Q: A tyrosine on a loop of the target, a bacterial YdhG-like domain-containing protein, is ringed by side chains from a 67-residue minibinder. How do these two sequences fit together?

Target: MPKTVQALLEDIRLLGEEQFQVVEAVRELVKKTIKPLSEEVKYGGILFSSGVAFGGVFAYKEHISVEFSHGAKIKDEAGFLEGTGKGRRHIKLRNLGELSAKKLAKYFPLALAAAKGGA

Starting binder: DEEVEELIRRMTALLELIEEKTGDERAIEFAEDMIKALENGESPDEVDGYDYEDIQEKIEYMEEEVQ

Folding the sequences together gives this model.
């Protein structure tokens, strides 16, 4: 039986209150920037789609990772994308302030465009 | 290195299982990226920008979900 977003969030809260708060803030931000938005629990995180899967958010012991499935296609002018994979890139968030500091809101529309092939 | 070789074997087995059972392209890409990085000599502690504990946790979730 697939785990619900709410069940996953409770697991994340047990991991750490700050991890929970950052994940919630990421979810709020992506919902404001991408419409329509679908969420699916997979691989211990929340995967985001809008007609096509474009990224996700994962809570780890020391940080939150926001992953972008086609991040290699993103023209990363701000320079916050990390990773060397074939197409995957990510941004690490250690606290709430980093959502703004690393300009996370700019990346979600770019990630969706990249996933649609219109980078 | 025995740790690196074991991780590659575990990731390779996982990749084959995902391809057979689900065909999940995102999971396949993750596994391929990690195998390539390890084969190219990246440290298990920081493969493709991930800590080793992060990689292990994600592998465990993927293994559970593909079962």
């Amino acid at each position: 039986m697939p785990k619900t977003v709410q069940a996953l969030l409770e697991d994340i809260r047990l991991l750490g209150e700050e991890q929970f708060q950052v994940v919630e803030a990421v979810r709020e931000l992506v919902k404001k920037t991408i419409k329509p938005l679908s969420e699916e629990v997979k691989y211990g995180g929340i995967l985001f789609s809008s007609g096509v899967a474009f990224g996700g958010v994962f809570a780890y012991k020391e940080h939150i990772s926001v992953e972008f499935s086609h991040g290699a296609k993103i023209k990363d002018e701000a320079g916050f994308l990390e990773g060397t994979g074939k197409g995957r890139r990510h941004i690490k968030l250690r606290n709430l302030g980093e959502l703004s500091a690393k300009k996370l809101a700019k990346y979600f529309p770019l990630a969706l465009a990249a996933a649609k092939g219109g980078a | 290195d025995e740790e690196v070789e074991e991780l590659i074997r575990r990731m390779t087995a996982l990749l084959e299982l995902i391809e057979e059972k689900t065909g999940d392209e995102r999971a396949i890409e993750f596994a391929e990226d990690m195998i390539k990085a390890l084969e190219n000599g990246e440290s298990p502690d920081e493969v493709d920008g991930y800590d080793y504990e992060d990689i292990q946790e994600k592998i465990e979730y993927m293994e559970e979900e593909v079962q």

A: All structures and outcomes here are computed predictions, not measurements. That tyrosine, Tyr43, meets the binder's Asp24, Ala27, Tyr61, Met62 and Glu65. The target's strands present Leu47, Phe58, Tyr60, Glu67 and Lys92, and another loop runs through Thr84 and Arg88. Each step alters the best design so far, the template.

Q: What does D54N do in helix 4?

A: It gives a predicted loss. The binder's Asp54 rests against target Tyr60, and with the neutral amide no reliable pose emerges, so contacts cannot explain the result. The template stays.

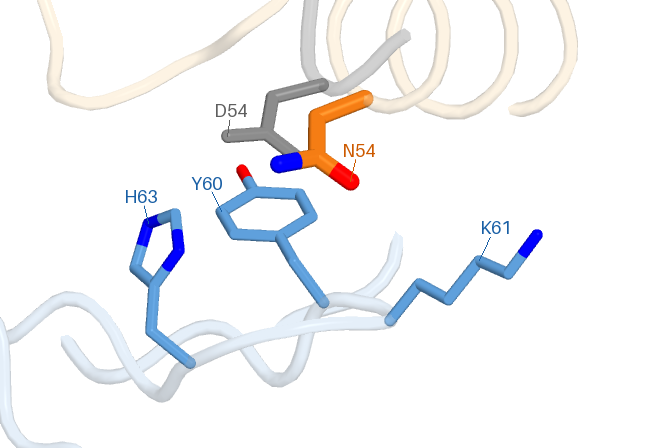
D54N near target Tyr60, Lys61 and His63, with the old side chain gray, the new one orange and target residues blue. Dashes in these pictures mark polar contacts in a single prediction; some don't hold up in repeat predictions, and the text doesn't count them.

Q: And D54N together with R26F, K58R and M62I?

A: This scores above the template and replaces it. In helix 2, Phe26 reaches target Tyr43 and Phe58 as well as Leu47, which the arginine already touched. In helix 4, Arg58 keeps the lysine's contact with target Phe58 and salt bridge to Glu67, adding a hydrogen bond to Tyr60, though it lies near the positive Arg88. Binder Asn54 and Ile62 keep their predecessors' partners. A ring plausibly suits that hydrophobic patch, but no substitution can take sole credit.

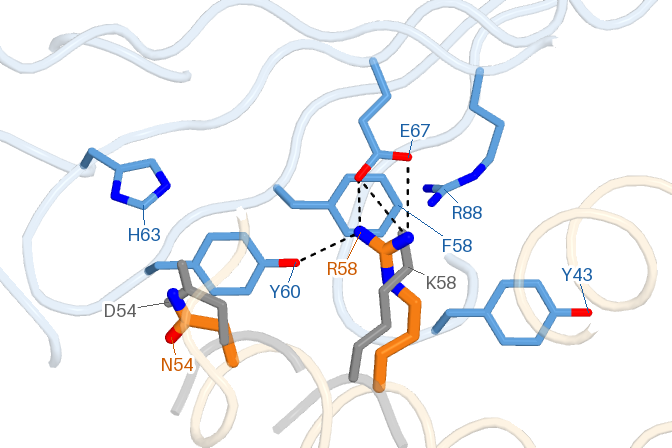
K58R and D54N with target Tyr43, Phe58, Tyr60, Glu67 and Arg88.

Q: What about E65D, near the end of helix 4?

A: The predicted effect is positive, and Asp65 is carried forward. The shorter acid stays against target Tyr43 and trades a salt bridge with Lys42 for a hydrogen bond to that tyrosine, which may suit its reach better.

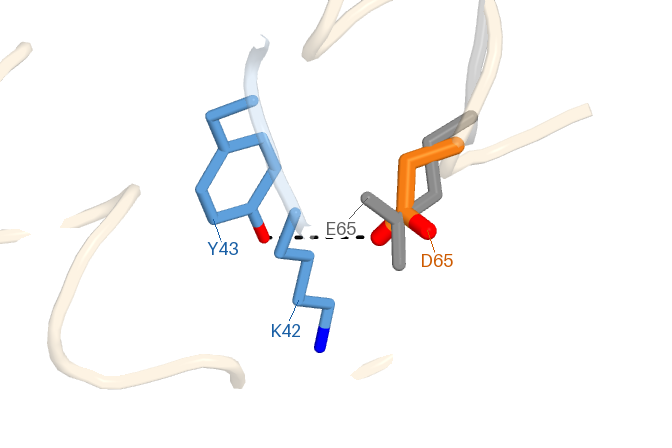
E65D beside target Lys42 and Tyr43.

Q: How does R58P fare?

A: It is predicted to destabilize the complex greatly and is dropped. Proline only grazes target Tyr60, giving up the arginine's hydrogen bond there and its contacts with Phe58 and Glu67. Binder Tyr50 and Asp65 lose hydrogen bonds too. Lacking a backbone NH, proline may also distort helix 4.

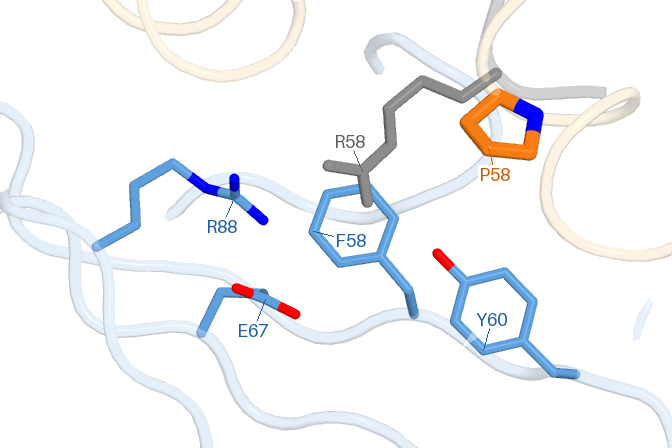
R58P with target Phe58, Tyr60, Glu67 and Arg88.

Q: What comes of E29W, D33V and E46D?

A: A large predicted loss, with no dependable pose. In the template, binder Glu29 leans on target Arg88, while Asp33 pairs with that arginine and hydrogen-bonds to the Lys86 backbone. Binder Glu46 has no steady partner. Removing acids beside a basic loop may be the cost, though this step does not isolate it.

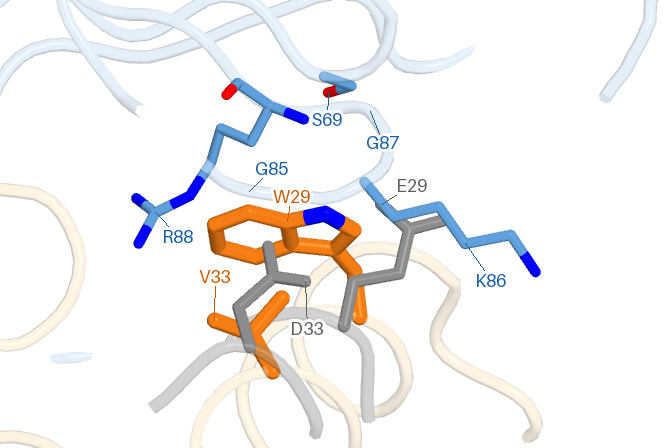
E29W and D33V near target Gly85, Lys86, Gly87 and Arg88.

Q: And Y50L, in the loop before helix 4?

A: It is predicted to boost binding and joins the template. The tyrosine's hydrogen bonds to target Glu67 and Arg88 give way to leucine's nonpolar contact with Tyr60. Meanwhile, binder Asp45 gains a salt bridge to target Lys92, and binder Val47 a backbone hydrogen bond with target Thr84. The smaller side chain perhaps lets helix 3 settle against the target.

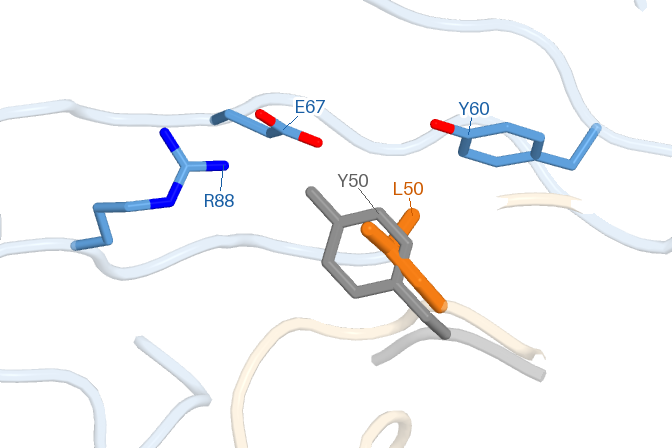
Y50L among target Tyr60, Glu67 and Arg88.

Q: What does E46S do in helix 3?

A: It scores far below the template. Glu46 only brushes target Gly83 and Thr84, and serine has no lasting contact, so direct contacts explain little. However, the neighbouring links to target Lys92 and Thr84 vanish, suggesting that the glutamate helps hold helix 3 in position.

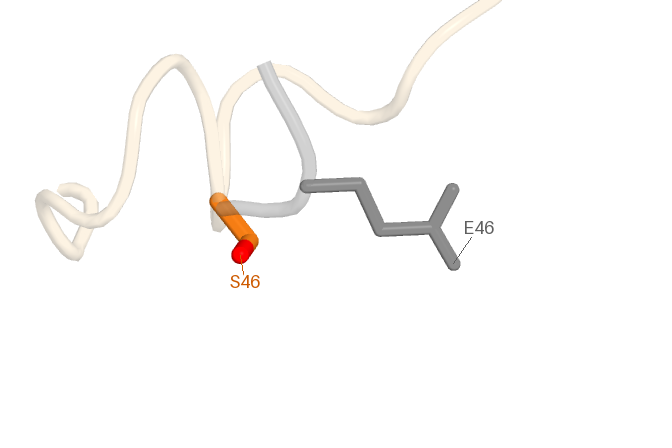
E46S with the old binder laid onto the new pose and no target residue close enough to draw.

Q: How about E25S, V47N and G49S?

A: Together they are predicted to diminish binding sharply. Binder position 25 loses a hydrogen bond to target His70, and position 47 its backbone bond with Thr84, while Ser49, like the glycine, hardly meets the target. Bonds to target Lys86 and Lys92 also go. Any side chain here could in principle allow that backbone bond, so a local change of shape seems likely.

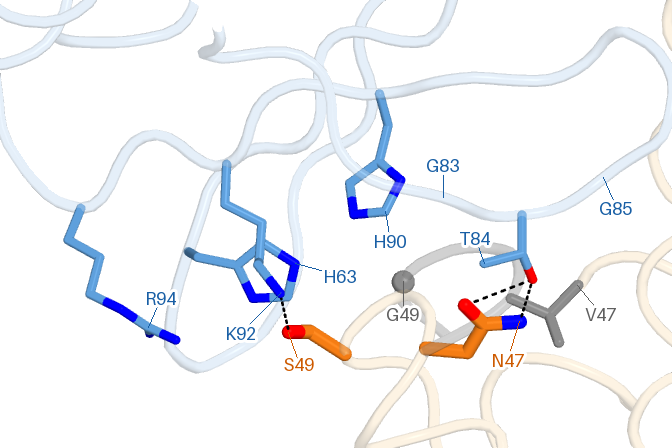
G49S and V47N near target Gly83, Thr84, His90 and Lys92.

Q: What happens with T12E, F26E and D48A?

A: The predicted effect is strongly negative. Binder residue 26 leaves target Tyr43, Leu47 and Phe58 to bond with Ser69 and Arg88. Binder Ala48 cannot keep the aspartate's salt bridge to that arginine, and position 12 has no steady contact either way. The new polar bonds apparently do not repay what is lost.

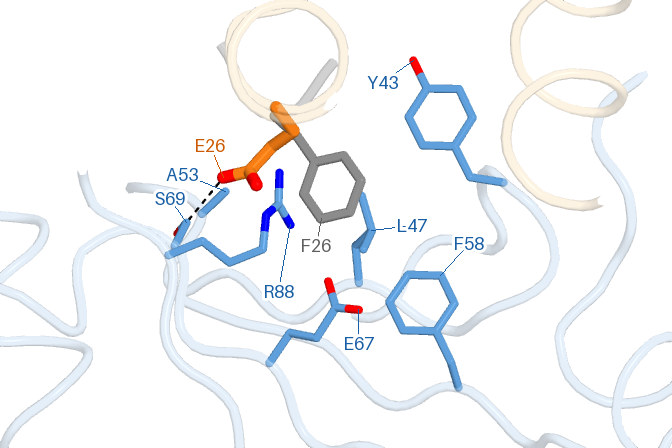
F26E with target Tyr43, Leu47, Phe58, Ser69 and Arg88.

Q: And F26D, D45E and R58M?

A: This step scores far below the template and yields no trustworthy pose. It removes both the binder's ring on the hydrophobic patch and its arginine bonded to target Tyr60 and Glu67. Those seem likelier causes than lengthening the acid facing target Lys92, but the effects cannot be separated.

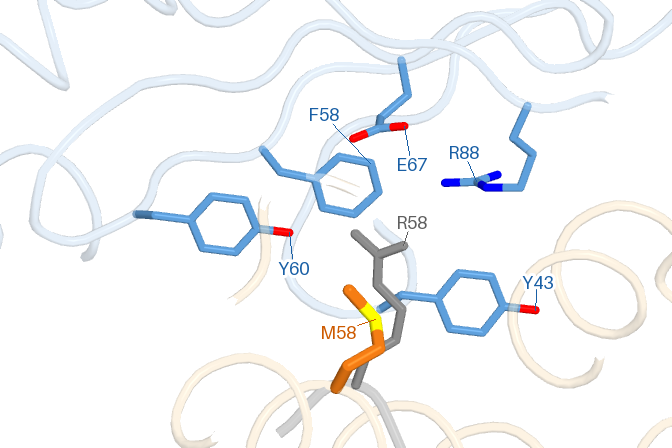
R58M with target Tyr43, Phe58, Tyr60, Glu67 and Arg88.

Q: What about F26Y, F30W and D45E?

A: A predicted gain, and all three enter the template. Tyr26 keeps the ring contacts with target Tyr43, Leu47 and Phe58 and adds a hydrogen bond to Glu67. Trp30 lies against target Arg88, which the phenylalanine scarcely reached, and Glu45 preserves the salt bridge to target Lys92. A hydroxyl suits a patch bordered by an acid, and a broad ring suits arginine's flat cation, so either may contribute.

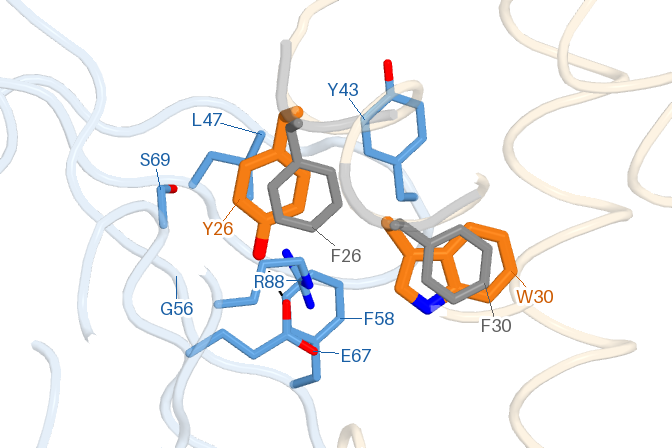
F26Y and F30W with target Tyr43, Leu47, Phe58, Glu67 and Arg88.

Q: How do Y26W, A27G and E45L turn out?

A: They are predicted to destabilize the complex markedly. Trp26 touches more of the target but lacks the hydrogen bond to Glu67. Gly27 nearly loses the alanine's contact with target Tyr43 and may loosen helix 2. Leu45 cannot pair with target Lys92, and the salt bridge from binder Glu53 to target Lys61 also disappears.

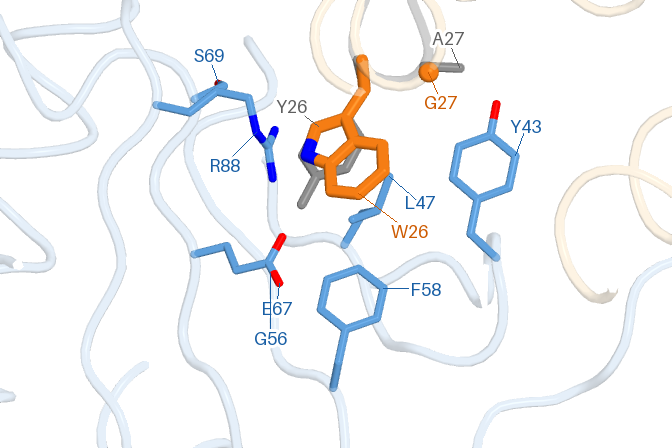
Y26W and A27G with target Tyr43, Leu47, Phe58, Glu67, Ser69 and Arg88.

Q: What does D48E do in helix 3?

A: It brings a predicted loss. Either acid pairs with target Arg88 while sitting near the like-charged Glu67, so the local contacts do not explain it. Elsewhere, binder Glu53 loses its bridge to target Lys61, possibly because the longer side chain shifts the fit.

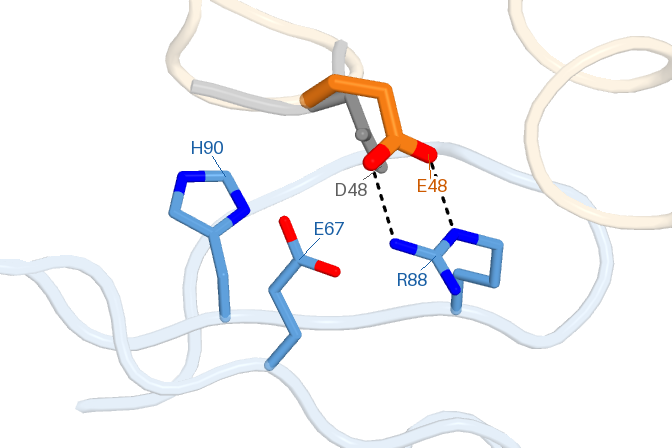
D48E beside target Glu67, Arg88 and His90.

Q: And Y26I, D33E, V47I and E53K?

A: The combination is predicted to diminish binding greatly. Ile26 retains target Tyr43 but loses Leu47, Phe58 and Glu67. Lys53 puts a positive charge where an acid paired with target Lys61. Binder Glu33 and Ile47 keep their bonds to the target backbone, and Glu33 adds a salt bridge to target Arg88, seemingly too little to compensate.

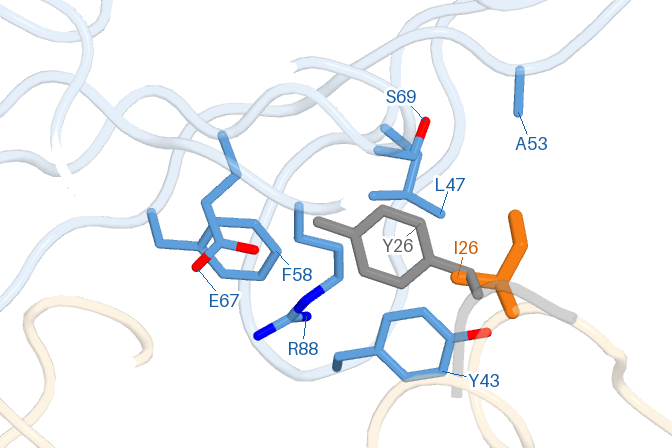
Y26I with target Tyr43, Leu47, Phe58 and Glu67.

Q: What about E29L, in helix 2?

A: It scores about level with the template, which keeps Glu29. Both side chains only skim target Ser69 and Arg88, and leucine also brushes His70. Such a peripheral position appears not to need its charge.

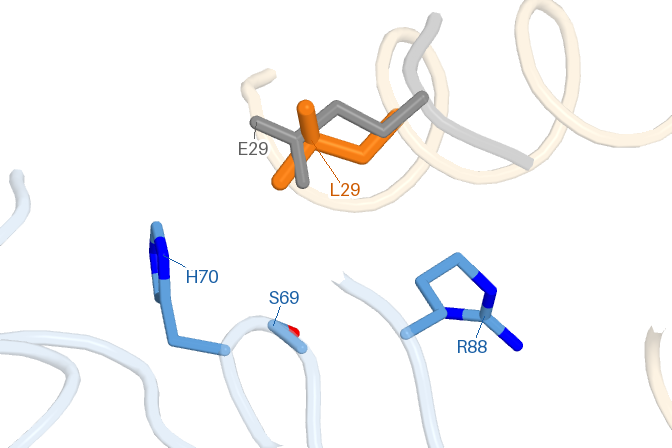
E29L near target Ser69, His70 and Arg88.

Q: What follows from E46L, D48L, E57W and R58L?

A: A heavy predicted loss. Trp57 gains contact with target Leu15, Tyr60 and Lys61, and binder position 46 remains marginal. But Leu48 forfeits the salt bridge to target Arg88, and Leu58 the bonds to target Tyr60 and Glu67. Binder Tyr26 loses its hydrogen bond as well. Extra hydrophobic surface seems a poor exchange for these polar pairings.

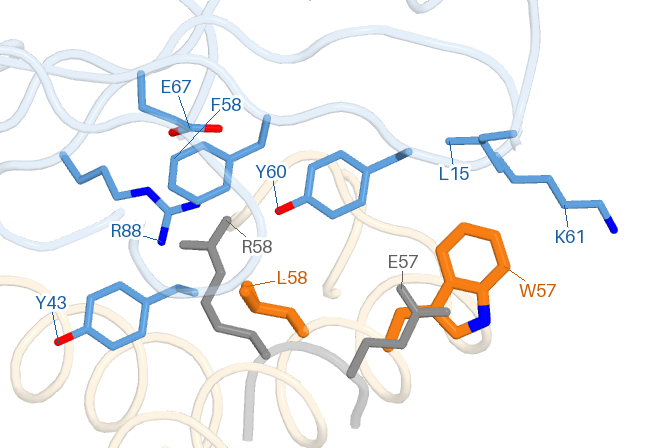
R58L and E57W with target Leu15, Phe58, Tyr60, Lys61 and Glu67.

Q: And L50F, R58L and Y61L?

A: The predicted effect is severely negative, and the binder cannot be placed with confidence. In the template, Leu50 meets target Tyr60, Tyr61 covers target Tyr43 and Gly44, and Arg58 pairs with target Glu67. Every step that removes this arginine fares badly, which points to it, although only the proline substitution tests it alone.

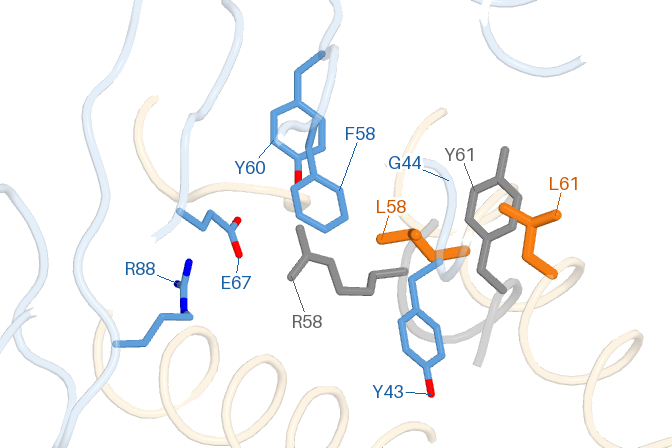
R58L and Y61L with target Tyr43, Gly44, Phe58, Tyr60 and Glu67.

Q: Which design comes out best overall?

A: The template formed by F26Y, F30W and D45E, which also carries Y50L, D54N, K58R, M62I and E65D. It scores far above the starting binder, and its interface is predicted with confidence.

Final binder: DEEVEELIRRMTALLELIEEKTGDEYAIEWAEDMIKALENGESPEEVDGLDYENIQERIEYIEEDVQ

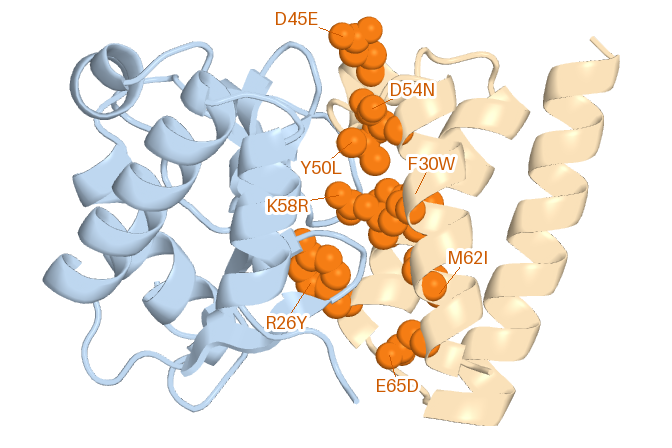
The final complex, with the target pale blue, the binder pale orange and side chains that differ from the start as orange spheres.

Q: What does this target want from a binder?

A: The predictions favor an aromatic ring at binder position 26, spanning target Tyr43, Leu47 and Phe58, with tyrosine also reaching Glu67. They favor arginine at 58, bonded to target Tyr60 and Glu67, and tryptophan at 30, against target Arg88. These preferences rest mostly on combined substitutions. Single substitutions support leucine at 50, aspartate over glutamate at 48 and 65, and glutamate over serine at 46.

Around that core, binder Asp24, Ala27, Tyr61, Ile62 and Asp65 enclose target Tyr43. Acids at binder positions 24 and 65 pair with target Lys42, and those at 45, 48 and 53 with Lys92, Arg88 and Lys61 respectively. Binder Asp33 and Val47 hold the backbone of the target loop at Lys86 and Thr84.

Position 29 tolerates leucine. The predictions disfavor proline at 58, and combinations that put an acid, isoleucine or tryptophan at 26, replace salt-bridging residues with hydrophobic ones, or disturb the hold of helix 3 on target Thr84 and Lys92.